Designing a minibinder against a clam chromatin assembly factor

A tryptophan stands out at this site, set in a strand beyond a long helix crowded with charged residues. It belongs to our target, the chromatin assembly factor 1 subunit A-like protein from Veneridae. Nothing here is measured: every structure and every outcome is a prediction.

The target sequence: MAQILIPPPKQSSKTQIKRSKVVTGGRVISGDEMLRQLKEKEELIKRQIAAKEERLQLKEKRRQEKEKESEEKQIKKQKREEEKRLKEQKRKDEIIKKAVGGRLAAKKFTCGVCGETGRMIDEMNGVKWYGCEENRCERWYHEECLSLQEREYLTESVNDGSEWYCRKCKPWLYDEE

The starting binder, 79 residues with two helices: SGVRSPSRIYERFNILDSIIEILYSMLDIADDILDELEDLESSSGGRLKSAISEVESIKEILDRMIDRAQDMQEELVNQ

A model of the two together, with the target as the first chain:
């Protein structure tokens, strides 16, 4: 019995030894003992098959979990890339806004007295412009083109924050010169 | 209040530029919040859906505020 031979390949599991060697020792193994050993071997094989199948199922489950996790990360990455494209489109809108600001810098003012045209930059050169605040009046005026009365009224409007109207829109605010 | 002058128009335009820049920064923050809420939602079983929807609504408000500020800049150019 095995022996029994305990050690090997061999008697290797240090329990018990399953070859037909069973081998061994000059004893005749009865028919009942041989049948019992065959049933034990068959049960061992069934457990090994079941264990192998369970390991394969577990391996497949882990593979599917990794695949699902990888897919979720890919979807999230794609969503963030889409949001980056939206941010870049909003930055392009800021460039268009700067083009509007360039239009403001290039905006021209025509003096209602002398008819000459100026721009925003004129104030850096000491040339001052003022607009009439009447709703439909879009006239602009050089400070130096305004009459003394208009400039005095303008100075008062600047000091107290009131609205300033040109002589053409509200002539009753001014005396005859 | 005050007298109309080119320098006041330019000042108001630049203030609107600053406001728009702040609104875009707030959109960036809202996106970061959404990323974190969506990560937490995947493990929370739906309890954060309302919070995600509220942040998305805030983004819509911010977009409308940007559009309005840009319209005001266009009005300044045409004044």

At the outset, binder R4, P6 and I9 gather around that tryptophan, target W140, and the binder's first helix runs on toward target R80 and K76. Each variant makes one or two swaps in the incumbent, the best binder so far.

1. Q: In helix 1, binder F13 rests against target V100, G101 and L104, while binder E38 has no regular partner. What does F13→Y/E38→Q do? A: Computed binding stays about level, and the incumbent remains. The variant cannot be placed reliably on the target, so we cannot tell what the added hydroxyl or the missing charge does.

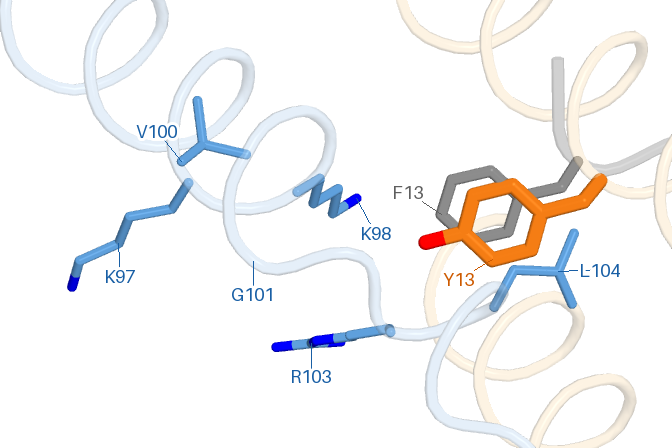
F13→Y is shown with the old side chain in gray, the new one in orange, and target residues, including V100, G101 and L104, in blue. Only one of the repeated predictions is pictured each time, with dashes for its possible hydrogen bonds; only those that persist from model to model count as bonds in the text.

2. Q: Binder S7, near the start of helix 1, hydrogen-bonds to target E123. What happens when S7→A removes its hydroxyl? A: The swap is expected to make little difference and is not kept. That hydrogen bond may be dispensable, though the modelled pose is too uncertain to say more.

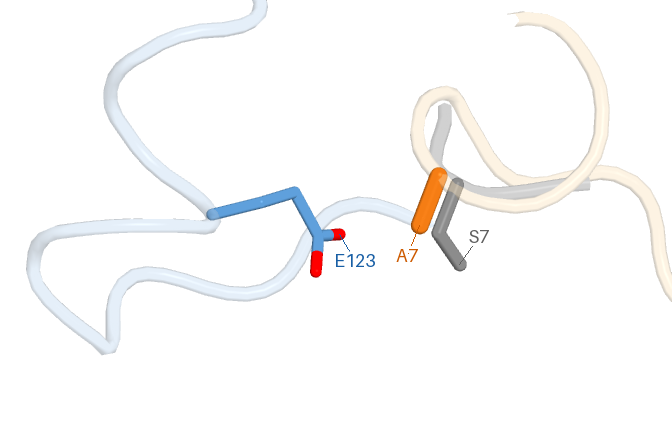
S7→A is shown beside target E123.

3. Q: Binder D28, midway along helix 1, only grazes target K87. What comes of lengthening it with D28→E? A: Computed binding hardly moves, so D28 stays. E28 forms a salt bridge with target K90, and contacts with target K79 and D93 appear elsewhere. Why these bring no gain is unclear.

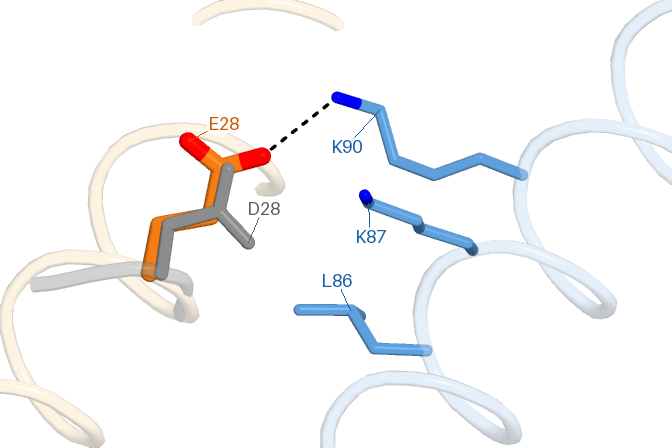
D28→E is shown with target L86, K87 and K90.

4. Q: Binder Y10 in helix 1 lies against target L104 and M120. How does Y10→F fare? A: It is expected neither to help nor to hurt, and the tyrosine stays. F10 keeps both partners and adds target A105 and I121, while binder S7 loses its hydrogen bond. The ring probably matters more than the hydroxyl on this nonpolar patch.

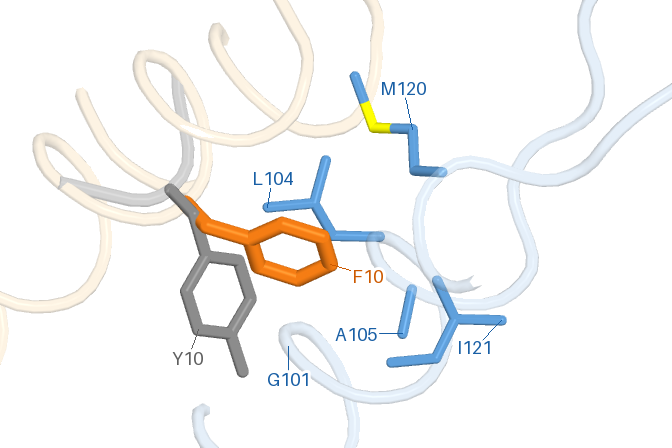
Y10→F is shown among target L104, A105, M120 and I121.

5. Q: Binder E38, far along helix 1, makes no lasting contact with the target. What if E38→D shortens it by one carbon? A: Computed binding goes up, and this variant becomes the incumbent. D38 forms salt bridges with target K76 and R80. Elsewhere, binder Y24 and L27 settle against target K87, and binder D28 pairs with target R91. Since the charge is unchanged, the likely benefit is a better-placed carboxylate.

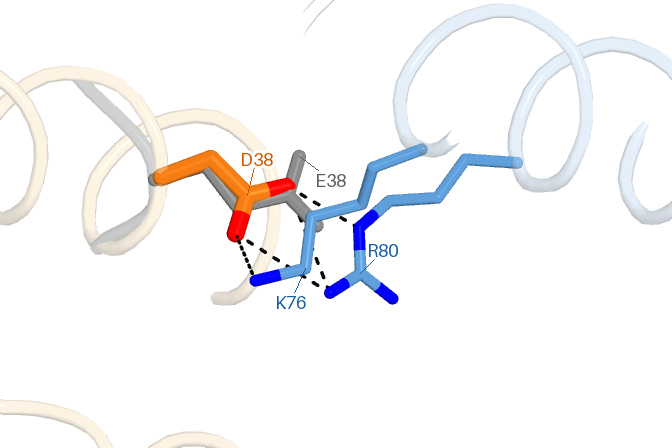
E38→D is shown near target K76 and R80, with the old binder laid onto the new pose.

6. Q: Binder D31 in helix 1 leans on target K84 and forms a salt bridge with K87. What follows from D31→F? A: The swap is expected to hurt and is dropped. F31 lies across target E83, K84 and K87, but binder D28 also loses its bridge to K87, and binder K59 approaches the like-charged target R80. In this background those costs seem to outweigh the ring's packing and a new bridge from binder D63 to target K87.

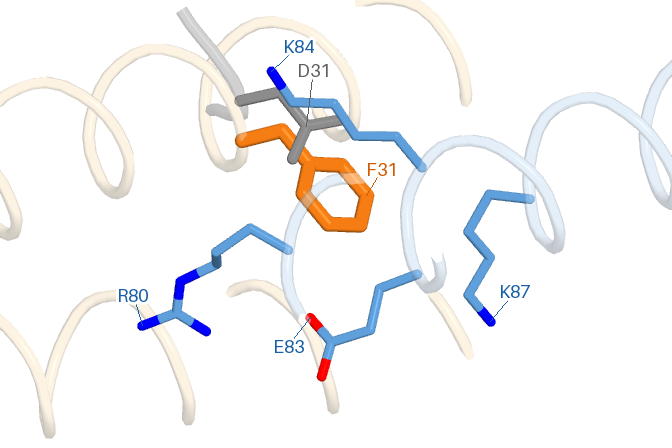
D31→F is shown with target R80, E83, K84 and K87.

7. Q: In helix 2, binder Q70 touches and hydrogen-bonds to target E94. What does a positive charge, Q70→K, do here? A: Computed binding goes down, and the incumbent stands. No dependable pose emerges. Lysine might pair with target E94, but target K90 is also nearby, so repulsion is one possible cause.

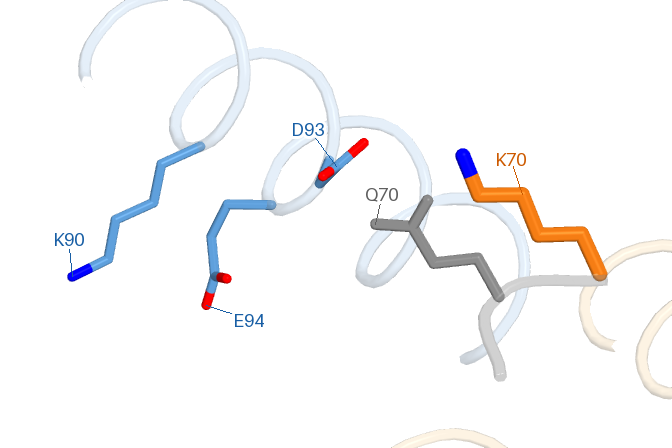
Q70→K is shown near target K90, D93 and E94.

8. Q: Binder S25 in helix 1 just brushes target R91. What is the effect of S25→D? A: It is expected to help, and the swap joins the incumbent. D25 makes a salt bridge with R91, so the gain probably comes from turning a glancing contact into a charge pair.

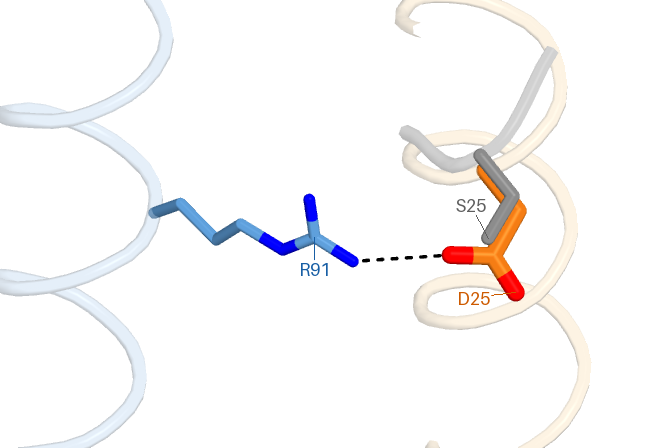
S25→D is shown beside target R91.

9. Q: Binder Y24 in helix 1 lies along target K87 and R91, and binder L76 in helix 2 skims target K107. How does Y24→V/L76→K turn out? A: Computed binding goes down sharply, and neither swap is kept. The pose is uncertain, and the blame cannot be divided. Valine offers less surface and suits helices poorly, while the new lysine may repel target K107.

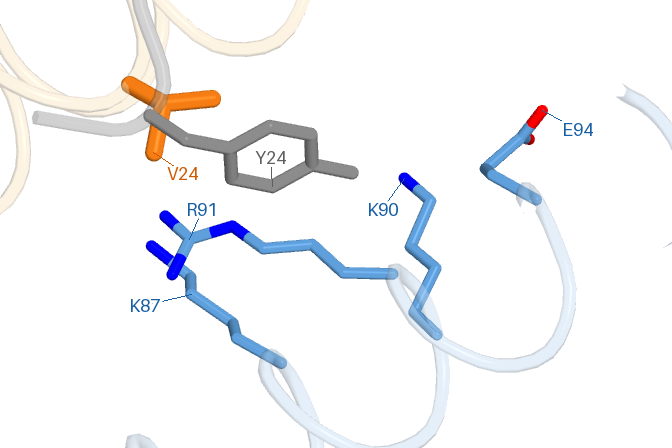
Y24→V is shown with target K87, K90, R91 and E94.

10. Q: Along helix 1, binder E21 forms a salt bridge with target R91, and binder L34 rests on target R80. What about E21→R/L34→F? A: The pair is expected to hurt badly, leaving the incumbent in place. With no trustworthy pose, we can only suspect that R21 repels target R91, that F34 is too bulky, or both.

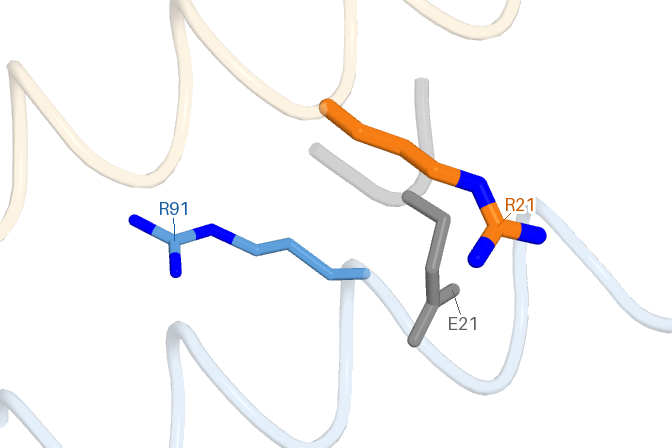
E21→R is shown beside target R91.

11. Q: In the present incumbent, which carries D25, binder Q70 in helix 2 touches target E94 without a hydrogen bond. What does Q70→K do in this setting? A: Computed binding goes down again, this time steeply, and Q70 stays. The pose is again unresolved, but two losses suggest that lysine is a poor match for this position.

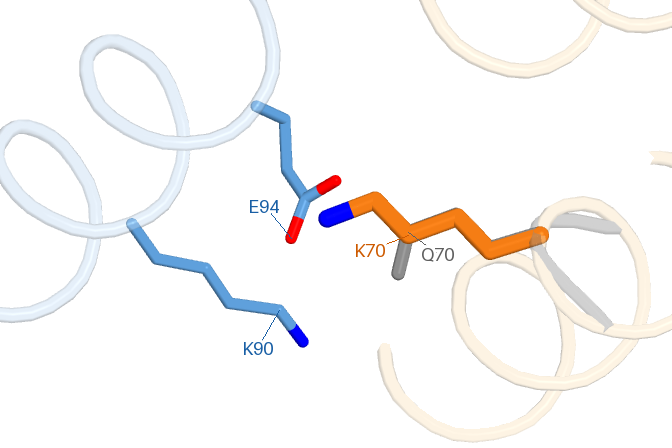
Q70→K is shown near target K90 and E94, with the variant laid onto the earlier design's pose.

12. Q: At the end of helix 2, binder L76 and N78 lightly touch target K107, and N78 also grazes target R103. What results from L76→F/N78→P? A: These swaps are expected to hurt a great deal and are discarded. F76 finds no stable partner, P78 meets target K107, and binder V77 and Q79 lose their backbone hydrogen bonds to that lysine. Proline may distort the helix end, though its effect is not isolated.

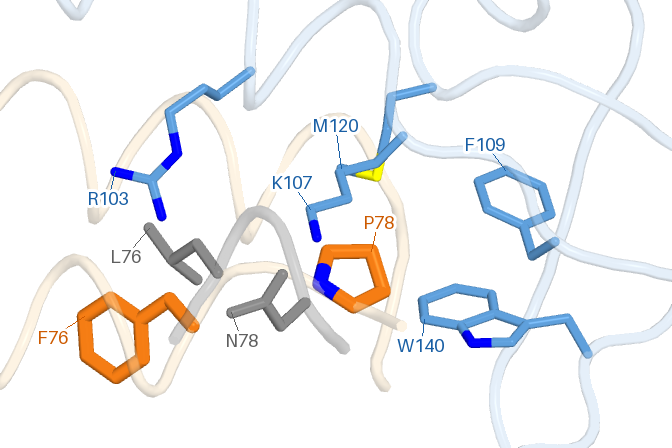
L76→F/N78→P is shown with target R103, K107, F109, M120 and W140.

13. Q: In helix 1, binder D28 bridges to target K87 and R91 but sits near the like-charged target E88. Binder D31 touches target K84 and also bridges to K87. What does D28→F/D31→F do? A: Computed binding goes up, giving a new incumbent. F28 covers target K84, K87 and E88, and F31 covers target R80, E83, K84 and K87. Binder D32 and D63 now bridge to target K84 and K87, respectively. Plausibly, two rings a helical turn apart form a patch over the carbon stems of these charged side chains, with the repulsion from E88 gone. D31→F alone hurts computed binding in an earlier background and D28→F is never tried alone, so the credit goes to the pair.

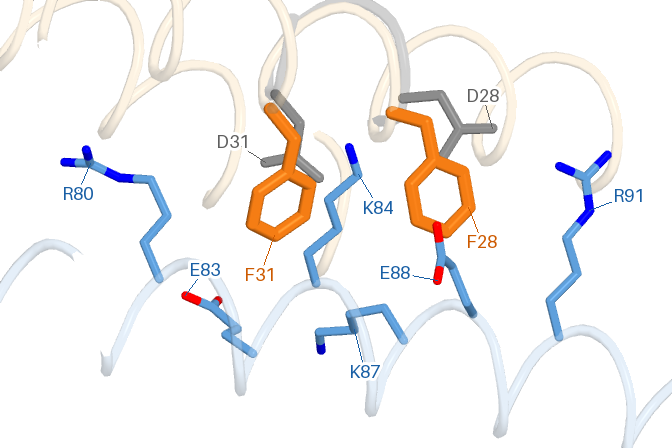
D28→F/D31→F is shown with target R80, E83, K84, K87, E88 and R91.

14. Q: Binder P6, at the start of helix 1, nestles among target F109, M120, E123 and W129. How does P6→I compare? A: It is expected to hurt, so proline remains. I6 reaches the same residues, but binder S7 loses its hydrogen bond to target E123. Since S7→A is tolerated, the likelier cost is losing proline's compact, rigid shape.

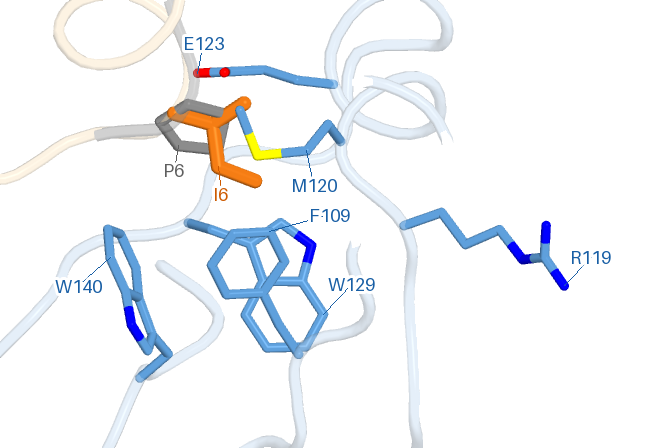
P6→I is shown among target F109, M120, E123 and W129.

15. Q: Binder D71 in helix 2 has no consistent target contact. What does D71→E change? A: Computed binding is essentially unchanged, as is the incumbent. E71 finds no partner either, presumably because the position lies too far from the target.

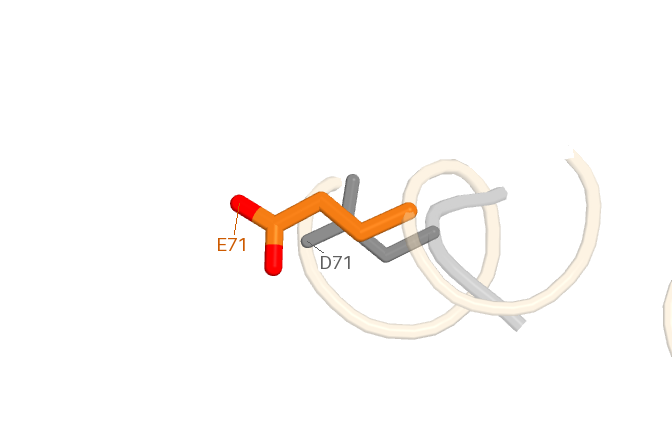
D71→E is shown with no target residue close enough to draw.

16. Q: Binder G2, in the opening loop, skirts target E133, G161, S162 and E163, while binder S7 in helix 1 hydrogen-bonds to target E123 through backbone and side chain. What comes of G2→S/S7→A? A: The pair is expected to help, and both swaps enter the incumbent. S2 only brushes target S157 and G161, and A7 scarcely meets E123, which explains little. The gain may be indirect: binder R8 now bridges to target E133, binder I9 meets target K107, and binder N78 hydrogen-bonds to target R103. S7→A alone is neutral in the starting design, but that different background leaves the credit unsettled.

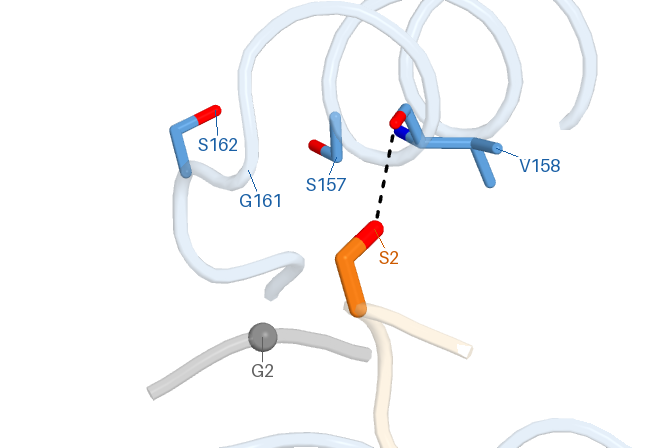
G2→S is shown near target S157, V158, G161 and S162.

17. Q: Binder I9 in helix 1 sits against target K107, M120 and W140. What happens with I9→N? A: Computed binding goes far down, and isoleucine stays. N9 makes only faint contact with target L104 and W140, and binder R4, P6 and N78 each lose an interaction. A polar amide probably cannot replace the nonpolar packing that steadies this region.

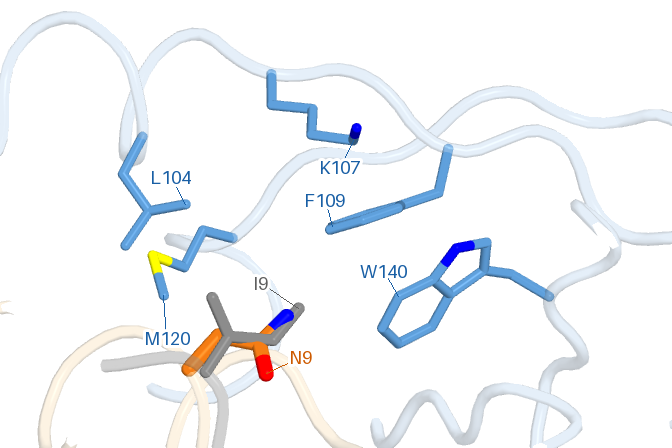
I9→N is shown among target L104, K107, F109, M120 and W140.

18. Q: Binder E74 in helix 2 forms a salt bridge with target R103. What does shortening it, E74→D, do? A: Computed binding holds about steady, and the swap is not adopted. D74 keeps the bridge, although binder Y10 loses touch with target M120. The flexible arginine apparently accommodates either acid.

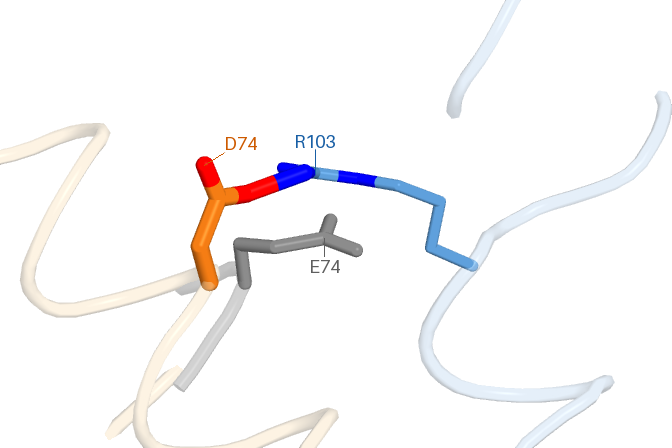
E74→D is shown beside target R103.

The best design overall is variant 16, which carries G2→S/S7→A/S25→D/D28→F/D31→F/E38→D. Its computed binding is far above that of the start, and its interface is predicted with confidence.

Its sequence: SSVRSPARIYERFNILDSIIEILYDMLFIAFDILDELDDLESSSGGRLKSAISEVESIKEILDRMIDRAQDMQEELVNQ

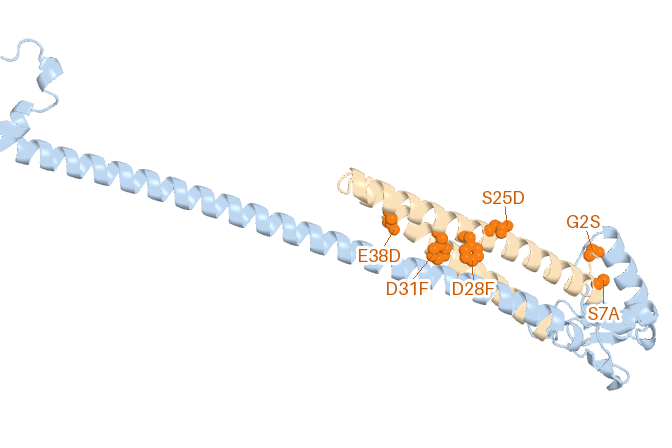
The whole final complex is shown with the target in pale blue, the binder in pale orange, and side chains that differ from the start as orange spheres.

So what does this target want from a binder? Around target W140, M120 and W129, the predictions favor close nonpolar packing: proline at binder position 6, isoleucine at 9, and tyrosine or phenylalanine at 10. Binder V3 against target Y130, and the backbone of binder R4 paired with target G131, extend this anchor, though neither is tested by a swap.

Along the target's charged helix, the predictions favor well-placed acids on either side of an aromatic patch. Aspartates at binder positions 25 and 38 meet target R91 and R80, and phenylalanines at 28 and 31, introduced together, lie between them. On helix 2, binder position 70 does better with glutamine facing target E94 than with lysine, and position 74 accepts either acid opposite target R103.

The predictions argue against asparagine at binder position 9, isoleucine at 6 and a lone phenylalanine at 31. More tentatively, since the evidence comes from paired swaps, they favor keeping binder Y24 and L34, avoiding new positive charges near target R91 and K107, and preserving the backbone hydrogen bonds between the binder's tail and target K107.